Target, a GNAT family acetyltransferase from Micrococcales: MFVALDGEKIIGWASAGSGRDGSAPTDCELEGIYVLASAYGSGAGQQLLDAAIGNDAAFLWMAENNPRAEAFYRRNRFERDGAEKTESFGGASVSVVRLSR

Starting binder, a 73-residue minibinder: MIKVVKEENVYIVFTILKKEGDIFTLLMSAKNKDGEEVYEPSELTVDKFEFIAIGLMAKYAKLYYNGKDPFIL

In silico complex, binder last:
């Protein structure tokens, strides 16, 4: 787990680990990365990503209609790899897509 | 100044402070295994789409919500 701080205040986090998807192209999964909207443009997202996965080949799952996140991942050499699935959260169905690099 | 630190025994916890229709006020906390705050938490206000996106990350990143299903509240 990596935590981004502004002073003593948590403004973001990232988590990476061994992949839980046996069909994935790599062993490294970016399990999650989050930065407060108030911290967009601060470099926190890039610092979190670099700390969590460095330059490793990796994959992640992202909500299909998330253009800000996708632009960030594409700047970091991630591309949609064709895998997709439907997830459930609180009775809602959400389409997710896998990105890999 | 922003800094990134590695934390091996810290958990990210999202707590629902308030729900007003489709607008959620959440607290984002970093807690140790004893439930103590390690850093100053951040409050955020999100819409339903953003709330669902955070919930999906909880599924993948093994985060914790504070005890309630947000769609049953």
């Amino acid at each position: 787990m990596f935590v981004a701080l502004d002073g003593e205040k948590i403004i973001g986090w990232a988590s990476a680990g061994s992949g839980r998807d046996g069909s994935a192209p790599t062993d490294c999964e970016l399990e999650g990365i989050y930065v407060l909207a108030s911290a967009y443009g601060s470099g926190a997202g890039q610092q979190l990503l670099d700390a969590a996965i460095g330059n490793d080949a990796a994959f992640l799952w992202m909500a299909e209609n998330n253009p800000r996140a996708e632009a960030f991942y594409r700047r970091n050499r991630f591309e949609r790899d064709g895998a997709e699935k439907t997830e459930s959260f609180g009775g809602a169905s959400v389409s997710v897509v896998r990105l890999s690099r | 100044m922003i800094k990134v630190v590695k934390e091996e025994n810290v958990y990210i916890v999202f707590t629902i402070l308030k729900k007003e229709g489709d607008i959620f006020t959440l607290l984002m906390s970093a807690k140790n295994k004893d439930g103590e705050e390690v850093y100053e938490p951040s409050e955020l206000t999100v819409d339903k789409f953003e709330f669902i996106a955070i919930g999906l990350m909880a599924k993948y990143a093994k985060l914790y919500y504070n005890g309630k299903d947000p769609f049953i509240l």

The binder's first strand pairs with target M1 to L5 and rests against the helix carrying target A44, Q47 and L48. Its other strands cover target I10, W13, Y34 and L36, while its helix reaches across to target E87 and F89. All structures and outcomes here are computed, and none has been confirmed by experiment. Edits always refer to the binder, and the starting design is the first running best.

## Trial 1: S42F

S42F is expected to reduce affinity sharply. The serine, in the fourth strand, hydrogen bonds to the backbone of target I10. Phenylalanine touches target I10 and L36 but cannot make that bond, and binder E40 loses its backbone bond to target E8. The site probably needs a small polar side chain.

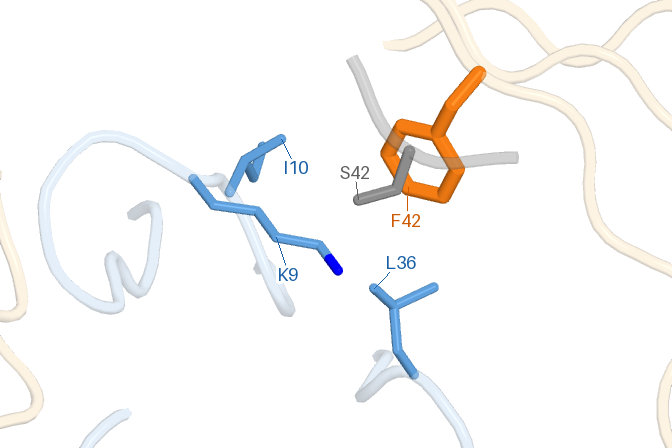
S42F beside target K9, I10 and L36, with the old side chain gray, the new one orange and target residues blue. Here and below, any dashes link polar atoms that lie close in one sampled model; the discussion ignores those that don't recur across predictions.

## Trial 2: I2F/Y39D/Y65F

I2F/Y39D/Y65F is expected to reduce affinity greatly. In the first strand, the new ring extends position 2's contacts to target D6, G43 and Q47. Loop residue 39 trades packing on target V3 and L5 for contact with K9 and a bond to the I10 backbone, while position 65 makes no lasting contact. Binder M28 leaves target I10, I11 and Y34. Lost hydrophobic packing may outweigh the gains, but no edit can be singled out.

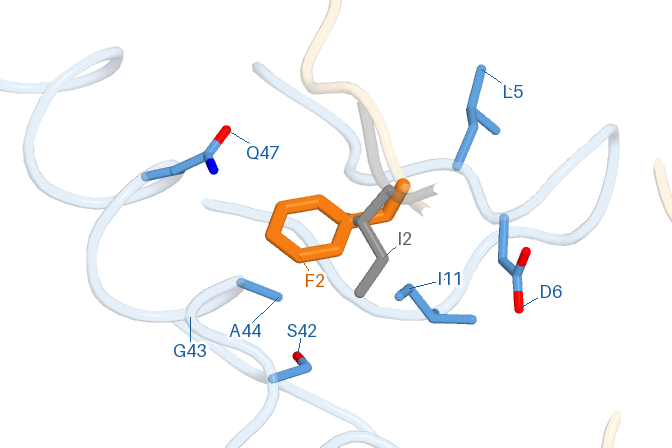
I2F among target D6, I11, S42, G43, A44 and Q47.

## Trial 3: K3R

K3R is expected to leave affinity about the same. Arginine keeps the backbone pairing with target L5, packs against it and adds a salt bridge to target E8. That bridge may be too exposed to solvent to contribute much.

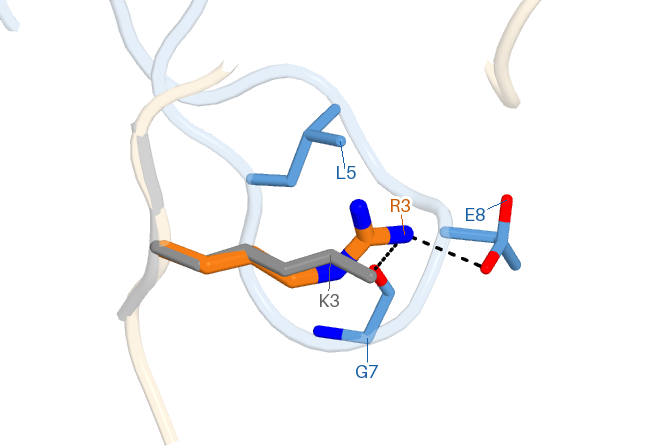
K3R near target L5, G7 and E8.

## Trial 4: L63I

With L63I, expected affinity hardly moves. Both side chains pack from a binder loop onto target W13, which seems to accept either branching pattern.

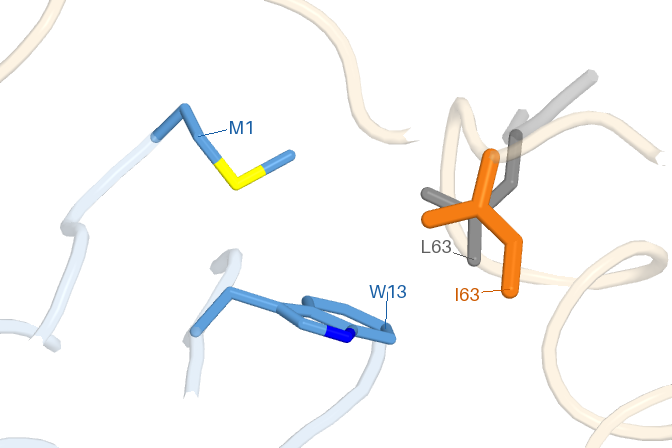
L63I beside target M1 and W13.

## Trial 5: F49Q

F49Q is likewise expected to be neutral. Both phenylalanine and glutamine only graze target N65 from the binder's helix, so there is probably little to lose. The starting design remains the running best.

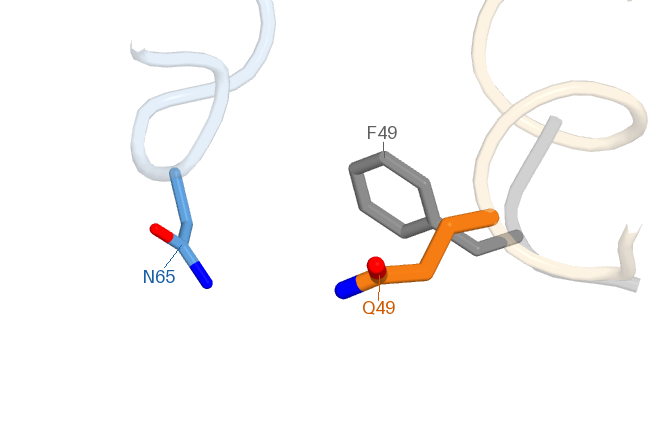
F49Q near target N65.

## Trial 6: Y60A

Y60A is expected to enhance affinity and becomes the running best. The tyrosine, at the end of the helix, packs on target W61 and K85 and hydrogen bonds to E87. Alanine lies against target W13 and E31 instead, and binder K59 gains a salt bridge to target E29. Removing the ring may let the helix settle more comfortably.

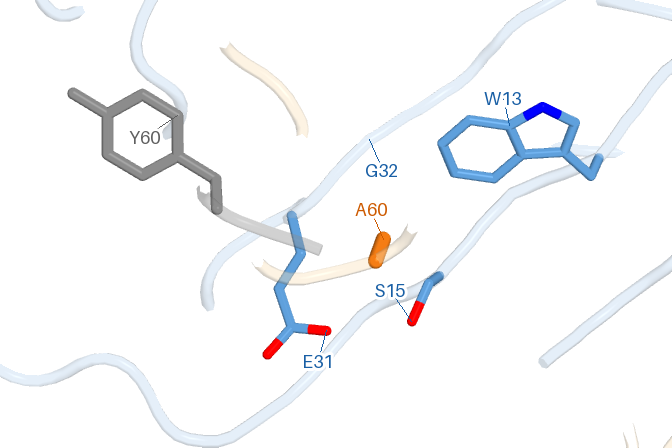
Y60A with target W13, S15, E31 and G32, the old binder laid onto the new pose.

## Trial 7: I2L/K3R/F71K

I2L/K3R/F71K is expected to enhance affinity further, and all three edits join Y60A in the running best. Leucine keeps target A44 and exchanges I11 for Q47. Arginine bridges to target E8 and bonds to the G7 backbone. In the terminal loop, lysine gives up packing on target F89 and just brushes G90. Binder M1 also gains a bond to target D6, and binder F49 reaches target N66. K3R was neutral alone earlier, but the credit here cannot be divided.

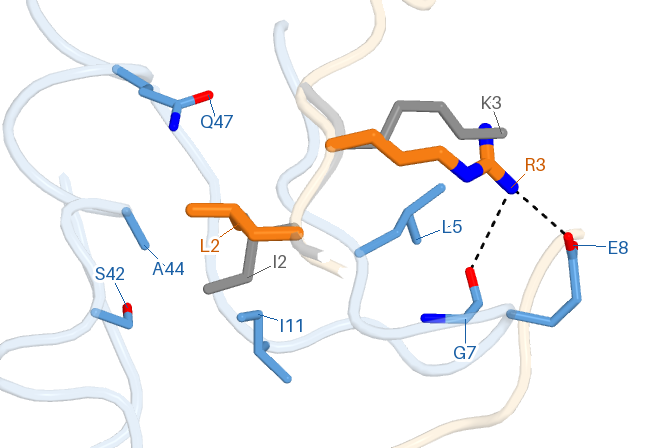
I2L and K3R with target L5, G7, E8, I11, A44 and Q47.

## Trial 8: Y11R/T15E/G35D

Y11R/T15E/G35D is expected to reduce affinity. None of these positions, two in the second strand and one in a loop, holds a contact with the target before or after. Binder E50 loses its hydrogen bond to target Y34, though binder M1 and L56 gain contacts. The new charges may act indirectly through the binder's fold.

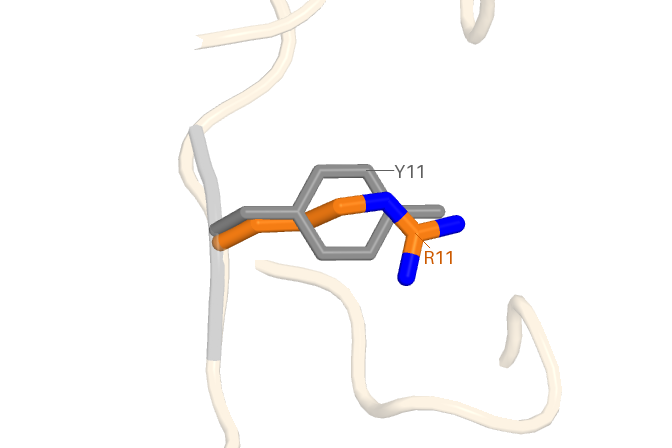
Y11R, with no target residue close enough to draw.

## Trial 9: T15E/G35D/P70V

Expected affinity also falls with T15E/G35D/P70V. Positions 15 and 35 again stay clear of the target. The loop proline packs on target F89, whereas valine does not, and binder F49 leaves target N66. Either the lost packing or the acidic pair shared with trial 8 could be responsible.

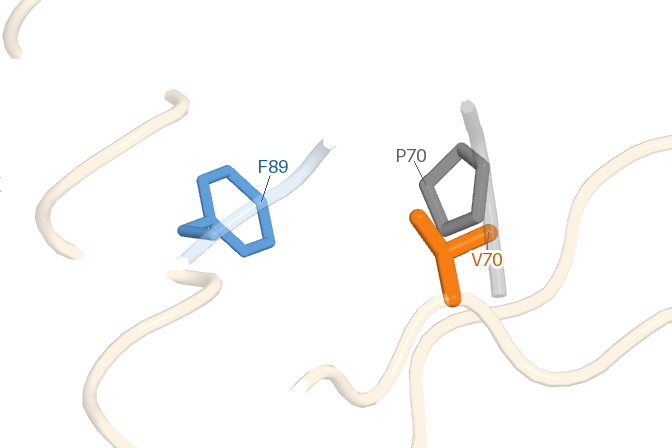
P70V near target F89.

## Trial 10: A53E/G55A/I72D

A53E/G55A/I72D is expected to reduce affinity. On the helix, glutamate gains a hydrogen bond to target N66, and alanine packs on target F89, which glycine only skims. Loop position 72 stays out of contact. Binder F49 loses target N66, so the glutamate may merely replace an existing interaction.

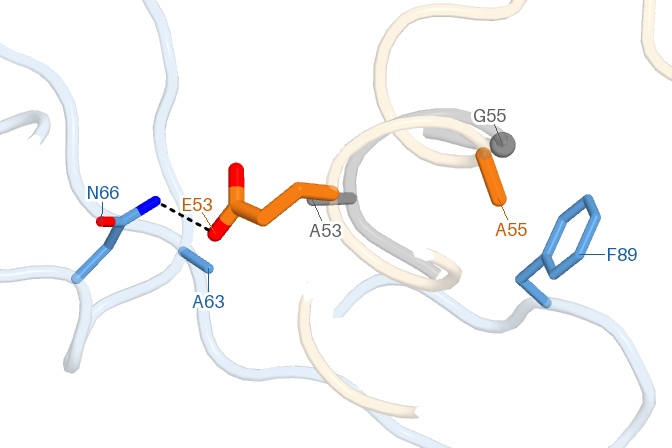
A53E and G55A with target A63, N66 and F89.

## Trial 11: I12W/Y39I/A61W

I12W/Y39I/A61W is expected to reduce affinity by a wide margin. In the second strand, position 12 leaves target W13 for V3 and I10. Position 39 exchanges target V3 and L5 for I10, and loop position 61 moves from target W13 and E31 to M1 and S15. The pose shifts, breaking binder R3's salt bridge. Two tryptophans may be too bulky for the space around target W13.

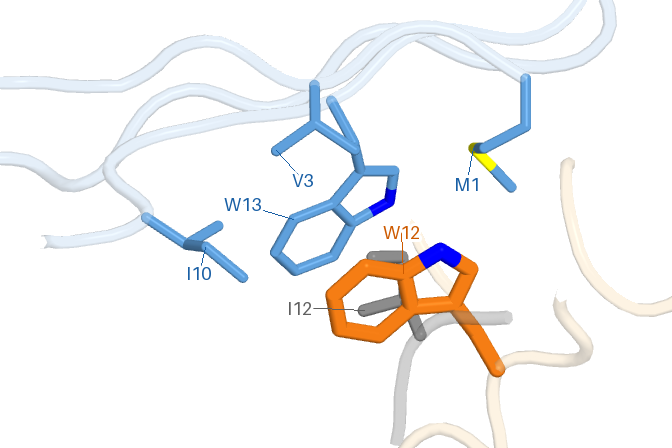
I12W among target M1, V3, I10 and W13.

## Trial 12: I72D

On its own, I72D is expected to reduce affinity, so it may account for the decline in trial 10. Neither side chain has a stable target contact, and the interface offers no explanation. Isoleucine may help hold the binder's terminal loop in place.

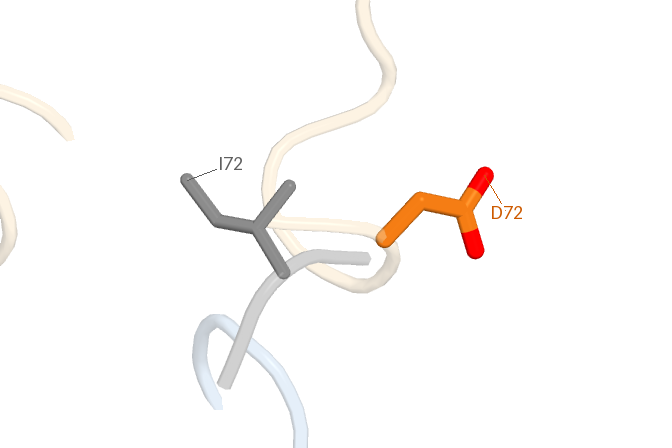
I72D, the old binder laid onto the new pose, with no target residue near enough to draw.

## Trial 13: I52A

I52A is expected to reduce affinity. Isoleucine spans target F89 and V94 from the helix, while alanine reaches only F89. Nearby, binder F49 and E50 lose target N66 and Y34, respectively. A larger hydrophobic side chain appears to anchor this part of the helix.

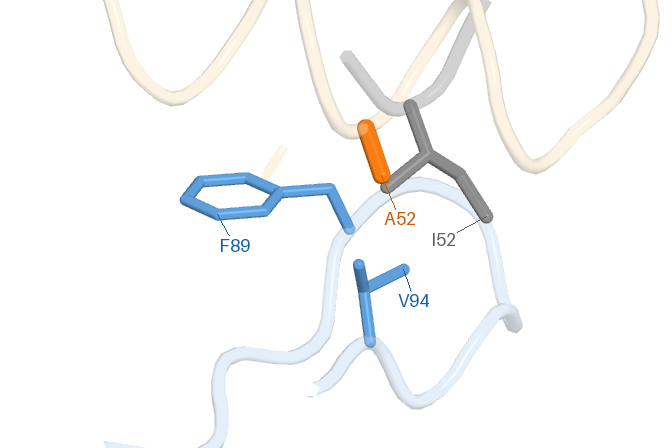
I52A beside target F89 and V94.

## Trial 14: L73F

L73F brings no appreciable change in expected affinity. The terminal leucine packs on target G90, and phenylalanine lightly touches target F89 through A92. This edge probably offers no pocket for the ring.

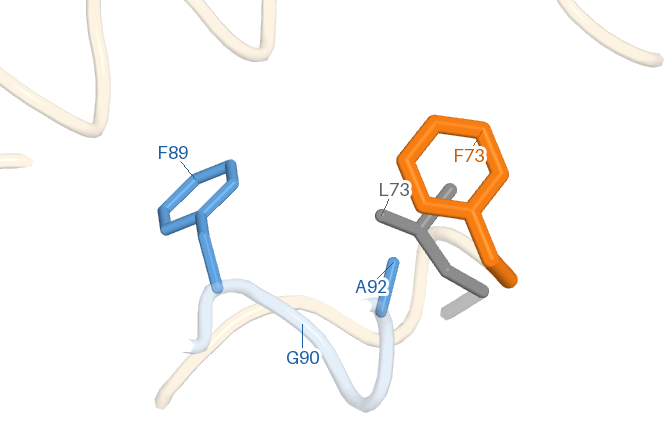
L73F near target F89, G90 and A92.

## Trial 15: D34N

Affinity is expected to hold steady with D34N. This loop position has no persistent target contact in either form, so its charge seems to matter little.

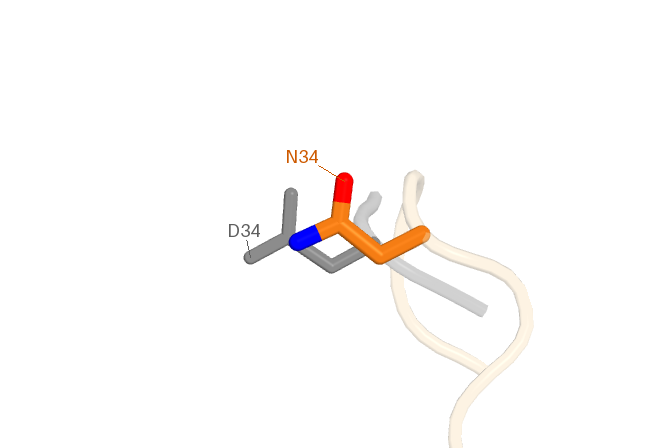
D34N, with no target residue close enough to draw.

## Trial 16: M57W

M57W is expected to reduce affinity. From the helix, methionine packs on target W13, G32 and Y34. Tryptophan keeps these and adds I33, but binder E50 loses its bond to target Y34. The rigid ring may fit less well than a flexible chain.

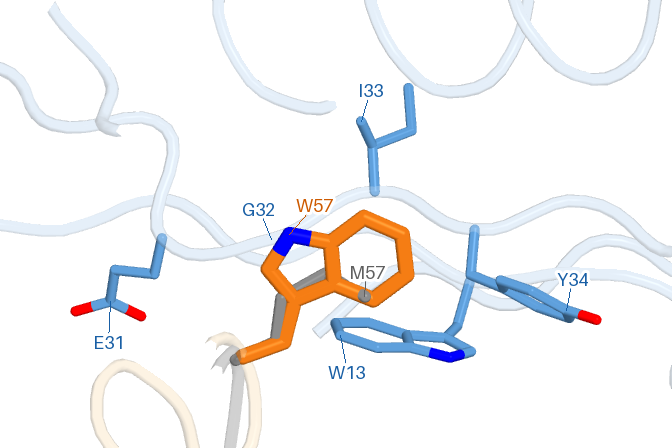
M57W among target W13, G32, I33 and Y34.

## Trial 17: R3K/F49K/M57V

R3K/F49K/M57V is also expected to reduce affinity. Position 3 keeps only its backbone pairing with target L5, and position 49 goes from packing on target N65 and N66 to grazing N65. Valine falls short of target Y34, which also loses its bond to binder E50. Together with trial 16, this suggests that methionine suits position 57, although valine's effect is not isolated.

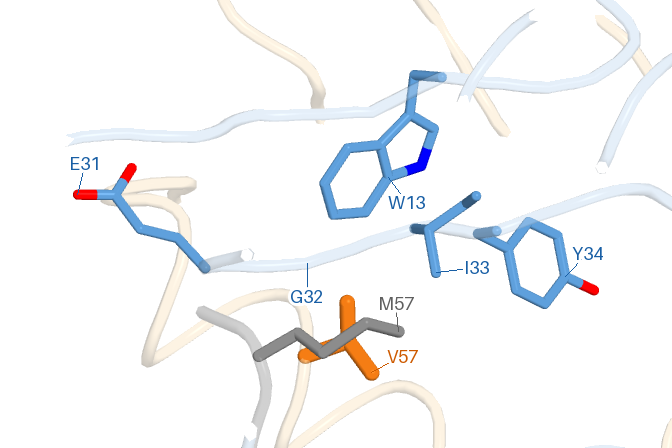
M57V with target W13, G32 and Y34.

## Trial 18: K6L/E50L/K59T

K6L/E50L/K59T is expected to reduce affinity severely. In the running best, K6 packs on target F2 from the first strand, while helix residues E50 and K59 hydrogen bond to target Y34 and the S88 backbone. The variant cannot be placed reliably, so its contacts are unknown. Leucine cannot supply the glutamate's bond, but any of the edits could contribute.

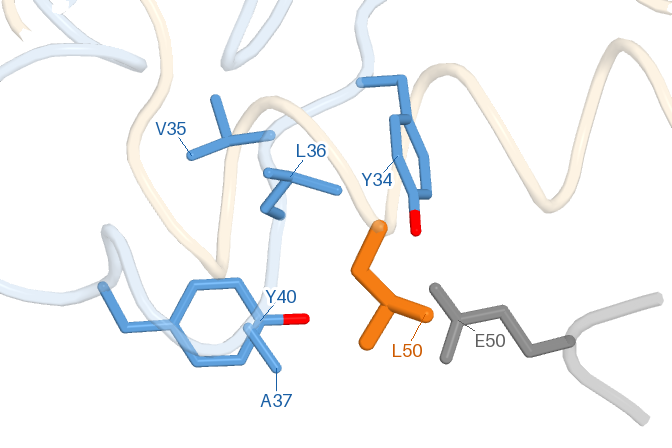
E50L near target Y34, L36 and Y40, the variant laid onto the earlier design's pose.

## What this target wants

The best design overall comes from trial 7 and carries I2L/K3R/Y60A/F71K. It has a confidently modelled interface and is expected to bind more tightly than the start.

Final binder: MLRVVKEENVYIVFTILKKEGDIFTLLMSAKNKDGEEVYEPSELTVDKFEFIAIGLMAKAAKLYYNGKDPKIL

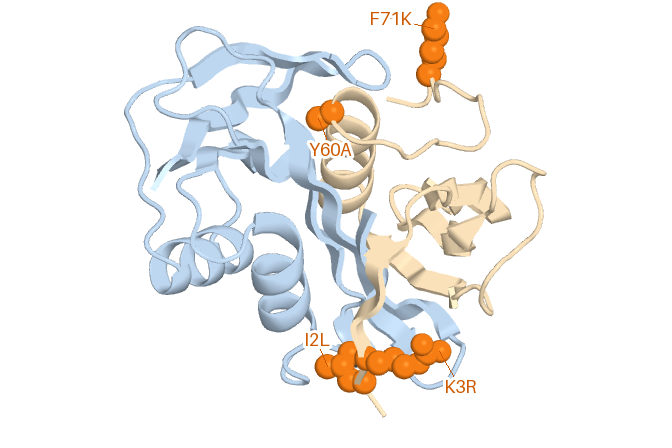
The final complex, with the target pale blue, the binder pale orange and side chains that differ from the start as orange spheres.

The predictions favor a binder whose residues 3, 5 and 7 pair through their backbones with the target's first strand, with aliphatic side chains at 2 and 4 against the target helix. Binder I12, M28, Y39, M57 and L63 provide hydrophobic cover for target V3, L5, I10, W13 and Y34, and I52 spans target F89 and V94. Serine is preferred at 42, to bond with the target I10 backbone, and alanine over tyrosine at 60. Glutamate at 50 looks worth keeping, since its bond to target Y34 disappears in several variants predicted to be weaker.

The predictions disfavor large rings at binder positions 42 and 57, shortening I52, and aspartate at 72. With less certainty, because these edits came in groups, they also disfavor tryptophans at 12 and 61, replacing Y39, and acidic residues at 15 and 35. Added contacts help little when they come at the cost of the packing and hydrogen bonds already in place.